The site on this target, a four helix bundle protein from Weeksellaceae, posed a problem of mixed chemistry. Hydrophobic side chains lay among glutamates, and a loop between helices presented backbone groups for hydrogen bonding. A binder had to cover the greasy surface while also accommodating those polar neighbours. All the structures and changes in binding described here came from computation rather than measurement.

Target sequence: MNKIKINLDKSNLNAIVYILMNFEIPVEASNFAFKALLSICEDVCIKLEKKAITERKNTKNFNISLKYFEAFALENVLRLFLDQNNEEHYILNSARLVANQINAKL

Starting binder, a 125-residue nanobody: QVQLVETGGGLVQTGGSLRLSCKASGRTSSINSIGWFRQAPGKERDFVAKIKWVTGTTTYADSVKGRFTISRDNASNMVYLLMNNLKPEDTAVYYCAAAKRLAYDSNGPENFAYWGQGTQVTVSS

A model of the two together, with the target as the first chain:
């Protein structure tokens, strides 16, 4: 029952929430295992949205603790987003930051 | 939970126009996109148009491109379908539908989690 901690600021968190709200999953990625990950990631989306409200005025970095499967699901969705988008800008950098932190701790 | 209520249906002559409205309420923060489907008697629900909730990006079925316009008003949680140059084959029950976050890039009805009750549009010759 290990928790995965990710460290980020409010701007990074807002970028992740934006991705989760707007990214459409490619139909080619659909299978039973990935549907299960999406179901887990829906709960993660709620947690992140609530955290973004709580931290909306915070100028410092903070931690978010995720259950192992929550972190796994989030990384998979972010990696899929990054596969579809290869531009250099803040939203993509925030996705890389979070995905790389998760990957290092799985 | 998201509730969707359609208004604006009715009887119109060929070549006429109607504007459908969809009011979204409840947990609207969970919506990825809102769209319109239509179902003629004896047929399946067909995709008409959708609009991304945050970005405003629009997608249309080929059969309605250039005639129908989908738009949104985020302040009022309203989505509109302006239907111009209506034809008898546009006669159907029109449904507002919403895809929740993490939806697929599909326009099939299975990709939409929330549905309104529908509003009848009848185009007479």
């Amino acid at each position: 029952m290990n928790k995965i901690k990710i460290n980020l600021d409010k701007s990074n968190l807002n970028a992740i929430v934006y991705i989760l709200m707007n990214f459409e999953i490619p139909v080619e990625a659909s299978n039973f295992a990935f549907k299960a990950l999406l179901s887990i990631c829906e709960d993660v989306c709620i947690k992140l949205e609530k955290k973004a409200i709580t931290e909306r005025k915070n100028t410092k970095n903070f931690n978010i603790s995720l259950k192992y499967f929550e972190a796994f699901a989030l990384e998979n969705v972010l990696r899929l987003f990054l596969d579809q988008n290869n531009e250099e800008h803040y939203i993509l950098n925030s996705a890389r930051l979070v995905a790389n932190q998760i990957n290092a701790k799985l | 939970q998201v509730q969707l209520v359609e208004t604006g249906g009715g009887l119109v002559q060929t070549g006429g126009s109607l504007r459908l409205s969809c009011k979204a309420s409840g947990r609207t923060s969970s919506i990825n996109s809102i769209g319109w489907f239509r179902q003629a008697p004896g047929k399946e629900r067909d995709f008409v148009a959708k609009i991304k909730w945050v970005t405003g990006t629009t997608t249309y079925a080929d059969s309605v491109k250039g005639r129908f316009t989908i738009s949104r008003d985020n302040a009022s949680n309203m989505v509109y379908l302006l239907m111009n140059n209506l034809k008898p084959e546009d006669t159907a029950v029109y449904y507002c539908a919403a895809a929740k976050r993490l939806a697929y890039d599909s326009n099939g009805p299975e990709n939409f989690a929330y549905w309104g009750q529908g509003t009848q549009v009848t185009v007479s010759s």

Residues are numbered sequentially along each chain, without an antibody numbering scheme. In the starting model, the binder's CDR3 ran from the helical surface around target Cys45 to the loop around target Ile25, while CDR1 and CDR2 met target Met21, Asn22 and Glu24.

## Mutant 1: Leu102Ile

Taken alone, Leu102Ile was predicted to bind less tightly than the starting design. Leu102, in CDR3, had rested against target Leu20, Cys41 and Cys45. The mutant could not be placed reliably on the target, so there were no new contacts to read. Isoleucine is just as hydrophobic but branches closer to the backbone, which suggested a problem of shape. Leucine stayed.

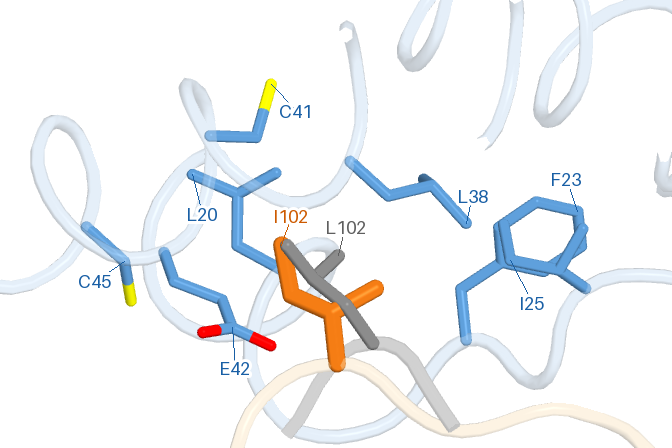
Leu102Ile near target Leu20, Cys41 and Cys45, with the old side chain in gray, the new one in orange and target residues in blue. The close-ups each come from a single predicted structure, whose polar contacts are dashed; a bond that most other predictions lack is treated as absent in the text.

## Mutant 2: Asp105Arg

With Asp105Arg in place, predicted binding rose. In CDR3, Asp105 had touched target Pro26 and hydrogen-bonded to the backbone of Val27, but it also held a negative charge near target Glu28. Arginine kept the main-chain hydrogen bond to target Ile25, lay along Glu24 and bonded to that residue's backbone. Relief of the repulsion, together with the new contacts, probably outweighed what was lost, including the packing of binder Lys100 against target Glu42. This became the best design so far.

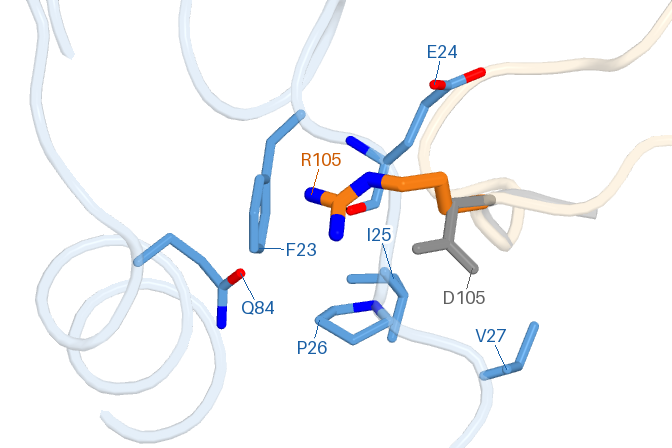
Asp105Arg beside target Glu24, Ile25, Pro26 and Val27.

## Mutant 3: Ala103Phe + Tyr104Ile

Ala103Phe + Tyr104Ile altered adjacent CDR3 residues, and predicted affinity fell steeply. Ala103 had paired its backbone with that of target Ile25, while Tyr104 had covered target Ile25, Val27, Ser30 and Leu38. No dependable binding mode emerged for the mutant. Crowding by phenylalanine or loss of the tyrosine ring could each have been responsible, and both substitutions were dropped.

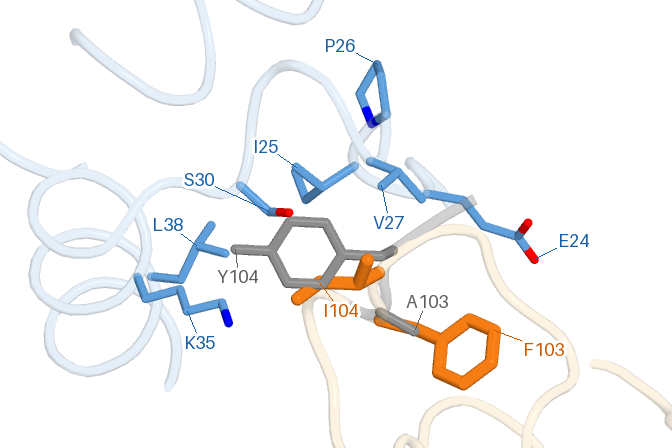
Ala103Phe + Tyr104Ile near target Ile25, Val27, Ser30 and Leu38.

## Mutant 4: Ser29Asn + Arg105Val

As for Ser29Asn + Arg105Val, the model had it binding far more loosely than the best design so far. Ser29, in CDR1, had only grazed target Met21, whereas Arg105 had engaged Glu24 and Ile25. The mutant's position on the target was too uncertain to interpret. A short, branched valine seemed a poor replacement for arginine, but this pair alone could not settle the blame. Neither was kept.

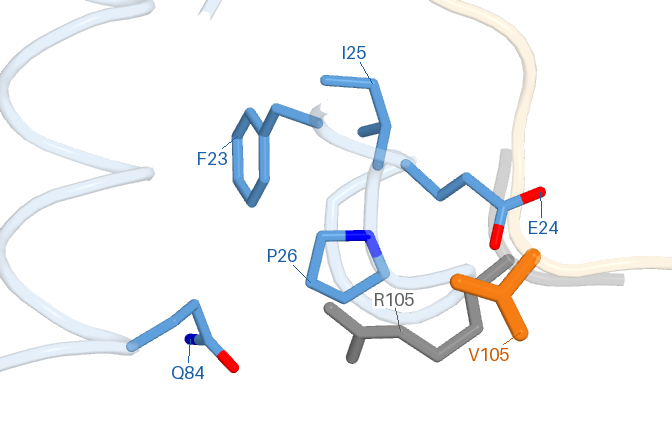
Arg105Val beside target Glu24, Ile25 and Pro26.

## Mutant 5: Arg101Pro

Once the binder acquired Arg101Pro, the complex was predicted to be more stable. Arg101, in CDR3, had leaned on target Met21 and Cys45 and formed a salt bridge with Glu49. Proline gave up the bridge but preserved the nonpolar contacts. The contacts alone did not explain the gain, though the ring may have stiffened CDR3 in a useful conformation. Pro101 was carried forward alongside Arg105.

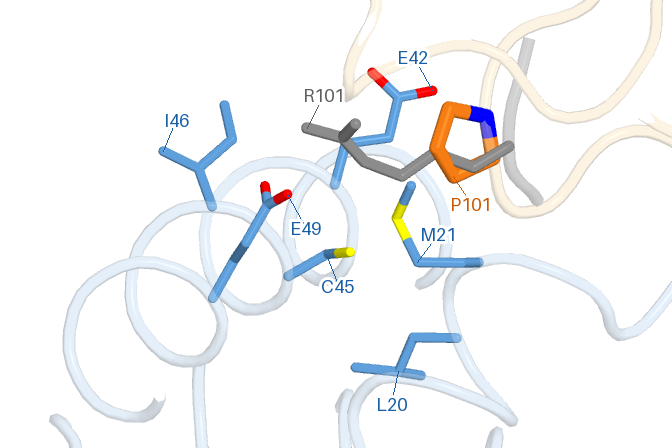
Arg101Pro near target Met21, Cys45 and Glu49.

## Mutant 6: Val54Leu

On its own, Val54Leu looked likely to bind about as tightly as the best design so far. Valine at this CDR2 position touched target Asn22, and leucine did the same. The extra carbon apparently found no useful new surface, so valine remained.

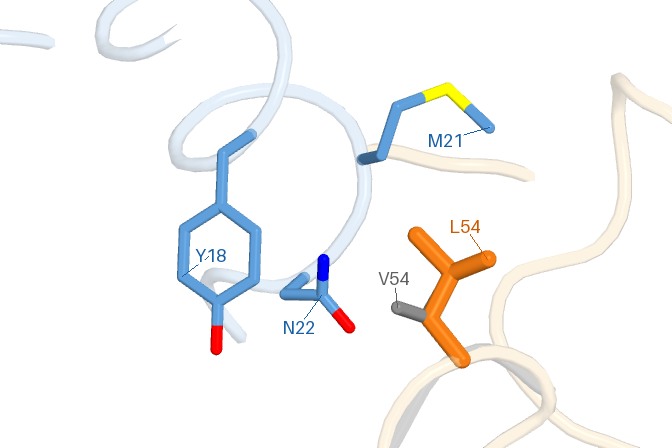
Val54Leu near target Tyr18, Met21 and Asn22.

## Mutant 7: Lys52Arg + Tyr104Ser

With Lys52Arg + Tyr104Ser, computed binding fell. In CDR2, arginine retained the lysine's hydrogen bond to the backbone of target Asn22 and added packing and a salt bridge with Glu24. Serine, however, only brushed target Ile25, Val27 and Ser30 and no longer reached Leu38. Removing the ring was the likelier cause, although the two effects were not separated. The pair was discarded.

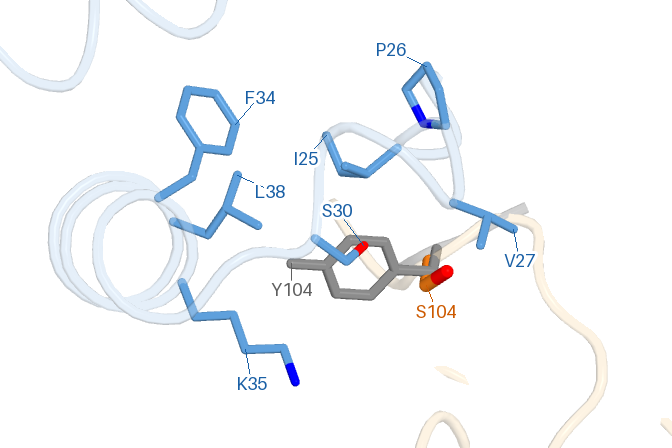
Tyr104Ser near target Ile25, Val27, Ser30 and Leu38.

## Mutant 8: Tyr104Asn

Tyr104Asn changed only the tyrosine, and predicted affinity declined. Asparagine exchanged the ring's broad packing for hydrogen bonds to target Ser30 and the backbone of Pro26. Nearby, binder Leu102 gained contact with target Ile25 and lost it with Glu42. Polar bonds, which must compete with water, seemed a poor return for uncovering hydrophobic surface. Tyrosine was retained.

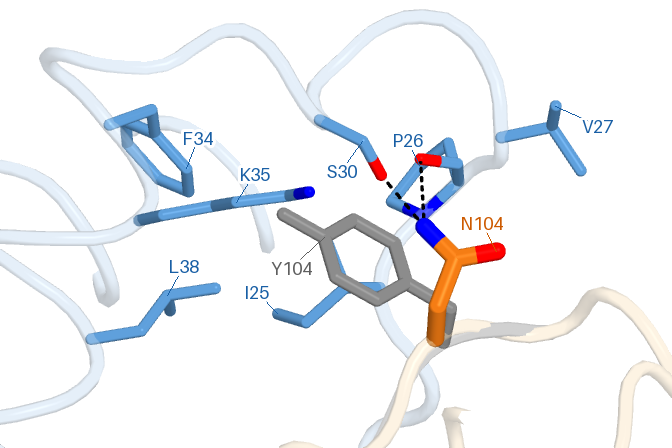
Tyr104Asn near target Pro26, Ser30 and Leu38.

## Mutant 9: Tyr104Asp

In the case of Tyr104Asp, the prediction was looser binding than the best design so far. Aspartate touched target Ile25 and hydrogen-bonded to Ser30, and binder Arg105 picked up contact with target Pro26, but Val27 and Leu38 lost their cover. Since neutral asparagine had also fared worse, the missing ring was a better common explanation than charge. The substitution was set aside.

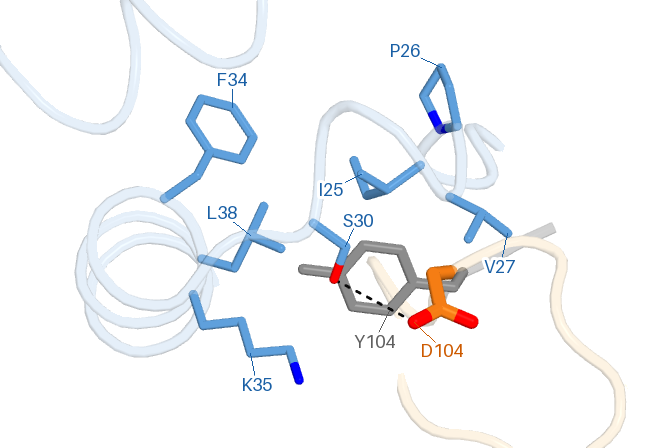
Tyr104Asp near target Ile25, Val27, Ser30 and Leu38.

## Mutant 10: Val54Gln

Given Val54Gln, the complex was expected to be about as stable as before. Glutamine lay against target Asn22, as valine and leucine had, and its amide found no hydrogen-bonding partner on the target. That contact appeared largely indifferent to polarity, and valine stayed.

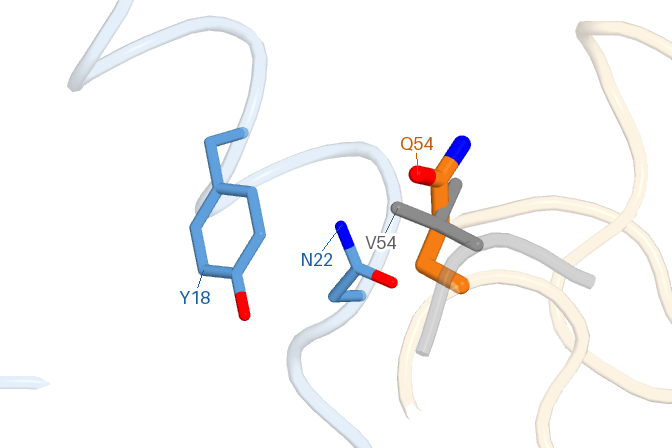
Val54Gln beside target Tyr18 and Asn22.

## Mutant 11: Ser29Asn

By itself, Ser29Asn was predicted to bind about as well as the best design so far. Serine had skimmed target Met21 and Glu49, whereas asparagine made a hydrogen bond to Glu49, perhaps too exposed to add much. It was not kept. Its neutrality did point to Arg105Val as the cause of the large loss in mutant 4, though that design had lacked Pro101.

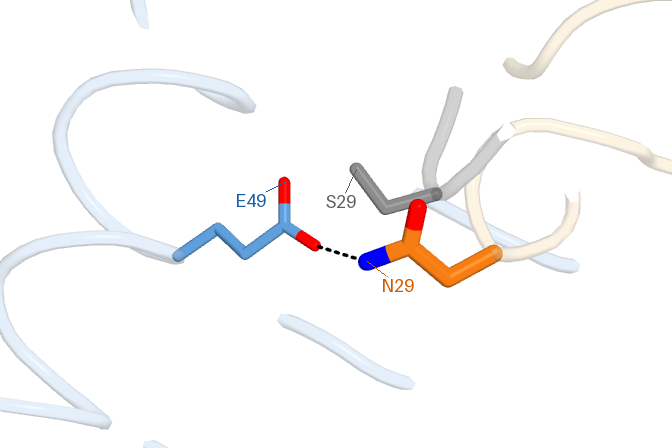
Ser29Asn beside target Glu49.

## Mutant 12: Ser29Arg + Arg105His

With Ser29Arg + Arg105His in place, modelled binding stayed level. Arg29 reached target Glu49, packing against it and forming a salt bridge. His105 kept the main-chain bond to target Ile25 and hydrogen-bonded to Glu24, in place of arginine's packing and backbone bond there. Both substitutions may have been neutral, or a gain may have cancelled a loss. Neither was adopted.

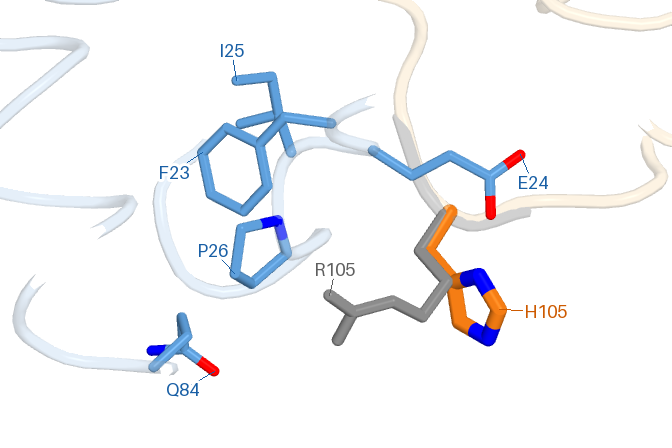
Arg105His beside target Glu24, Ile25 and Pro26.

## Mutant 13: Ser33Lys + Val54Ile

Ser33Lys + Val54Ile modified CDR1 and CDR2 together, and predicted affinity rose. Ser33 had made no consistent contact, but lysine formed a salt bridge with target Glu24. Isoleucine shifted the packing at position 54 from target Asn22 to Tyr18 and Met21, more natural partners for a hydrocarbon side chain. Either change could have helped, and neither was tried alone. Both entered the best design so far.

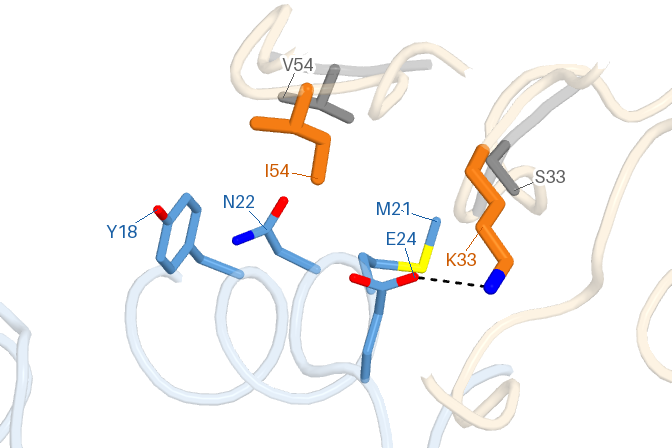
Ser33Lys + Val54Ile near target Tyr18, Met21, Asn22 and Glu24.

## Mutant 14: Ser106Asn

For Ser106Asn, the calculation indicated tighter binding. Serine at this CDR3 position had scarcely reached target Val27, while asparagine settled against it. Binder Tyr104 also gained packing with target Pro26 and Val27 and a hydrogen bond to the backbone of Ala29. Part of the benefit may therefore have come from seating the tyrosine better. Asn106 was carried forward.

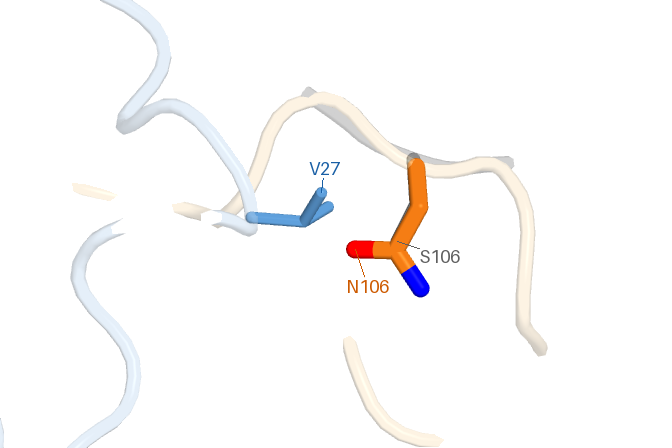
Ser106Asn beside target Val27.

## Mutant 15: Arg105Tyr

When the binder took on Arg105Tyr, the modelled complex became less stable. Tyrosine still lay along target Glu24 and kept the main-chain bond to Ile25, but it lost the hydrogen bond to the Glu24 backbone and the contact with Pro26. Binder Tyr104 also parted from target Lys35. Bulk alone apparently could not replace arginine's polar interaction, so arginine stayed.

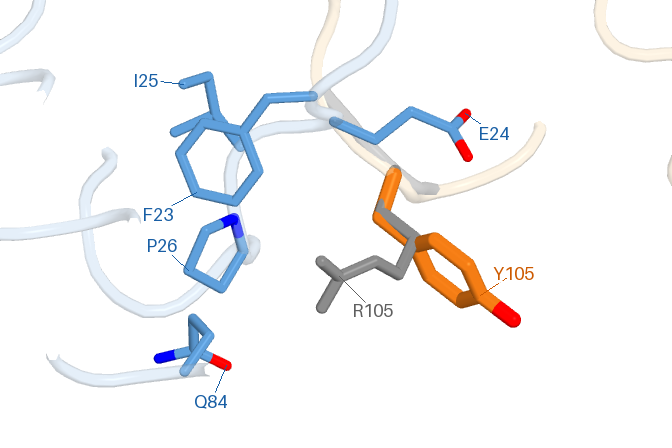
Arg105Tyr beside target Glu24, Ile25 and Pro26.

## Mutant 16: Arg105Pro

Taken alone, Arg105Pro was predicted to bind far less tightly than the best design so far. Proline touched target Glu24 and Val27, but the hydrogen bonds to the Glu24 and Ile25 backbones vanished. Binder Tyr104 lost target Lys35 and binder Asn106 lost target Val27, while binder Ile54 and Leu102 gained contacts with target Asn22 and Ile25, respectively. Proline has no backbone NH to donate, which probably disrupted the pairing with the target loop. It was not kept.

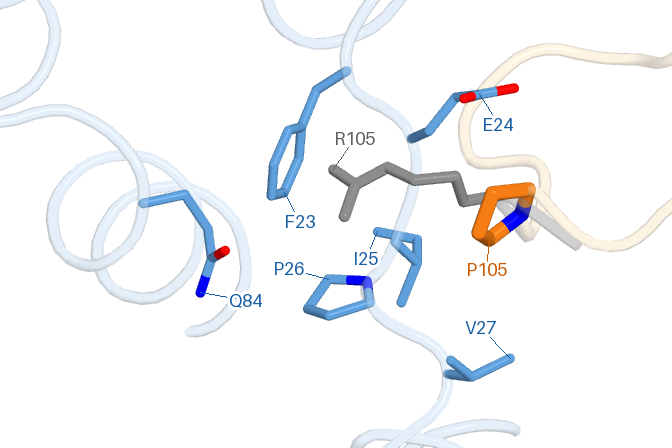
Arg105Pro beside target Glu24, Ile25, Pro26 and Val27.

## The resulting design

The best design overall was mutant 14, carrying Ser33Lys + Val54Ile + Arg101Pro + Asp105Arg + Ser106Asn. It was predicted to bind far better than the starting nanobody, with moderate confidence in the modelled interface.

Final sequence: QVQLVETGGGLVQTGGSLRLSCKASGRTSSINKIGWFRQAPGKERDFVAKIKWITGTTTYADSVKGRFTISRDNASNMVYLLMNNLKPEDTAVYYCAAAKPLAYRNNGPENFAYWGQGTQVTVSS

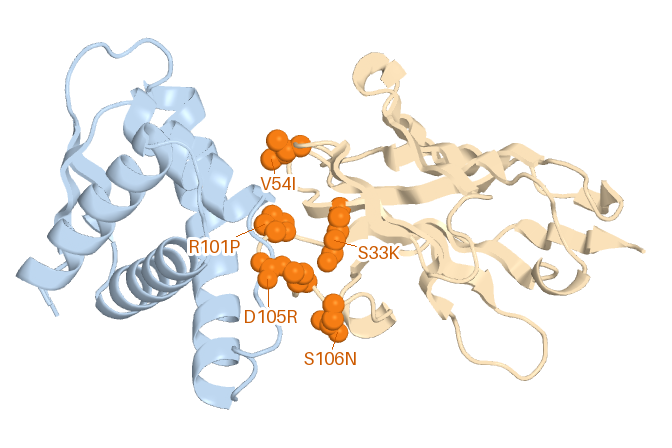
The final complex, with the target in pale blue, the binder in pale orange and the side chains that differ from the start as orange spheres.

## What the target wanted

The predictions favored a CDR3 that fitted the hydrophobic surface and paired with the target loop. Binder position 101 suited proline against target Met21 and Cys45, and 102 preferred leucine to isoleucine beside target Leu20 and Cys41. Position 104 did best with tyrosine, spanning from target Ile25 to Leu38, with asparagine at 106 alongside it. Ala103 and Arg105 supplied the main-chain bonds to target Ile25. Arginine was the best-supported choice at 105, although histidine, also able to hydrogen-bond with Glu24, held level when paired with Arg29.

Around that core, the favored design met target Glu24 with binder Lys33, Lys50 and Lys52, and laid Ile54 against target Tyr18 and Met21, though Lys33 and Ile54 earned their place only jointly. New polar contacts from position 29 to target Glu49 brought no evident gain. The predictions argued against small polar residues at 104, the Phe103 and Ile104 combination, and aspartate, tyrosine, probably valine and especially proline at 105.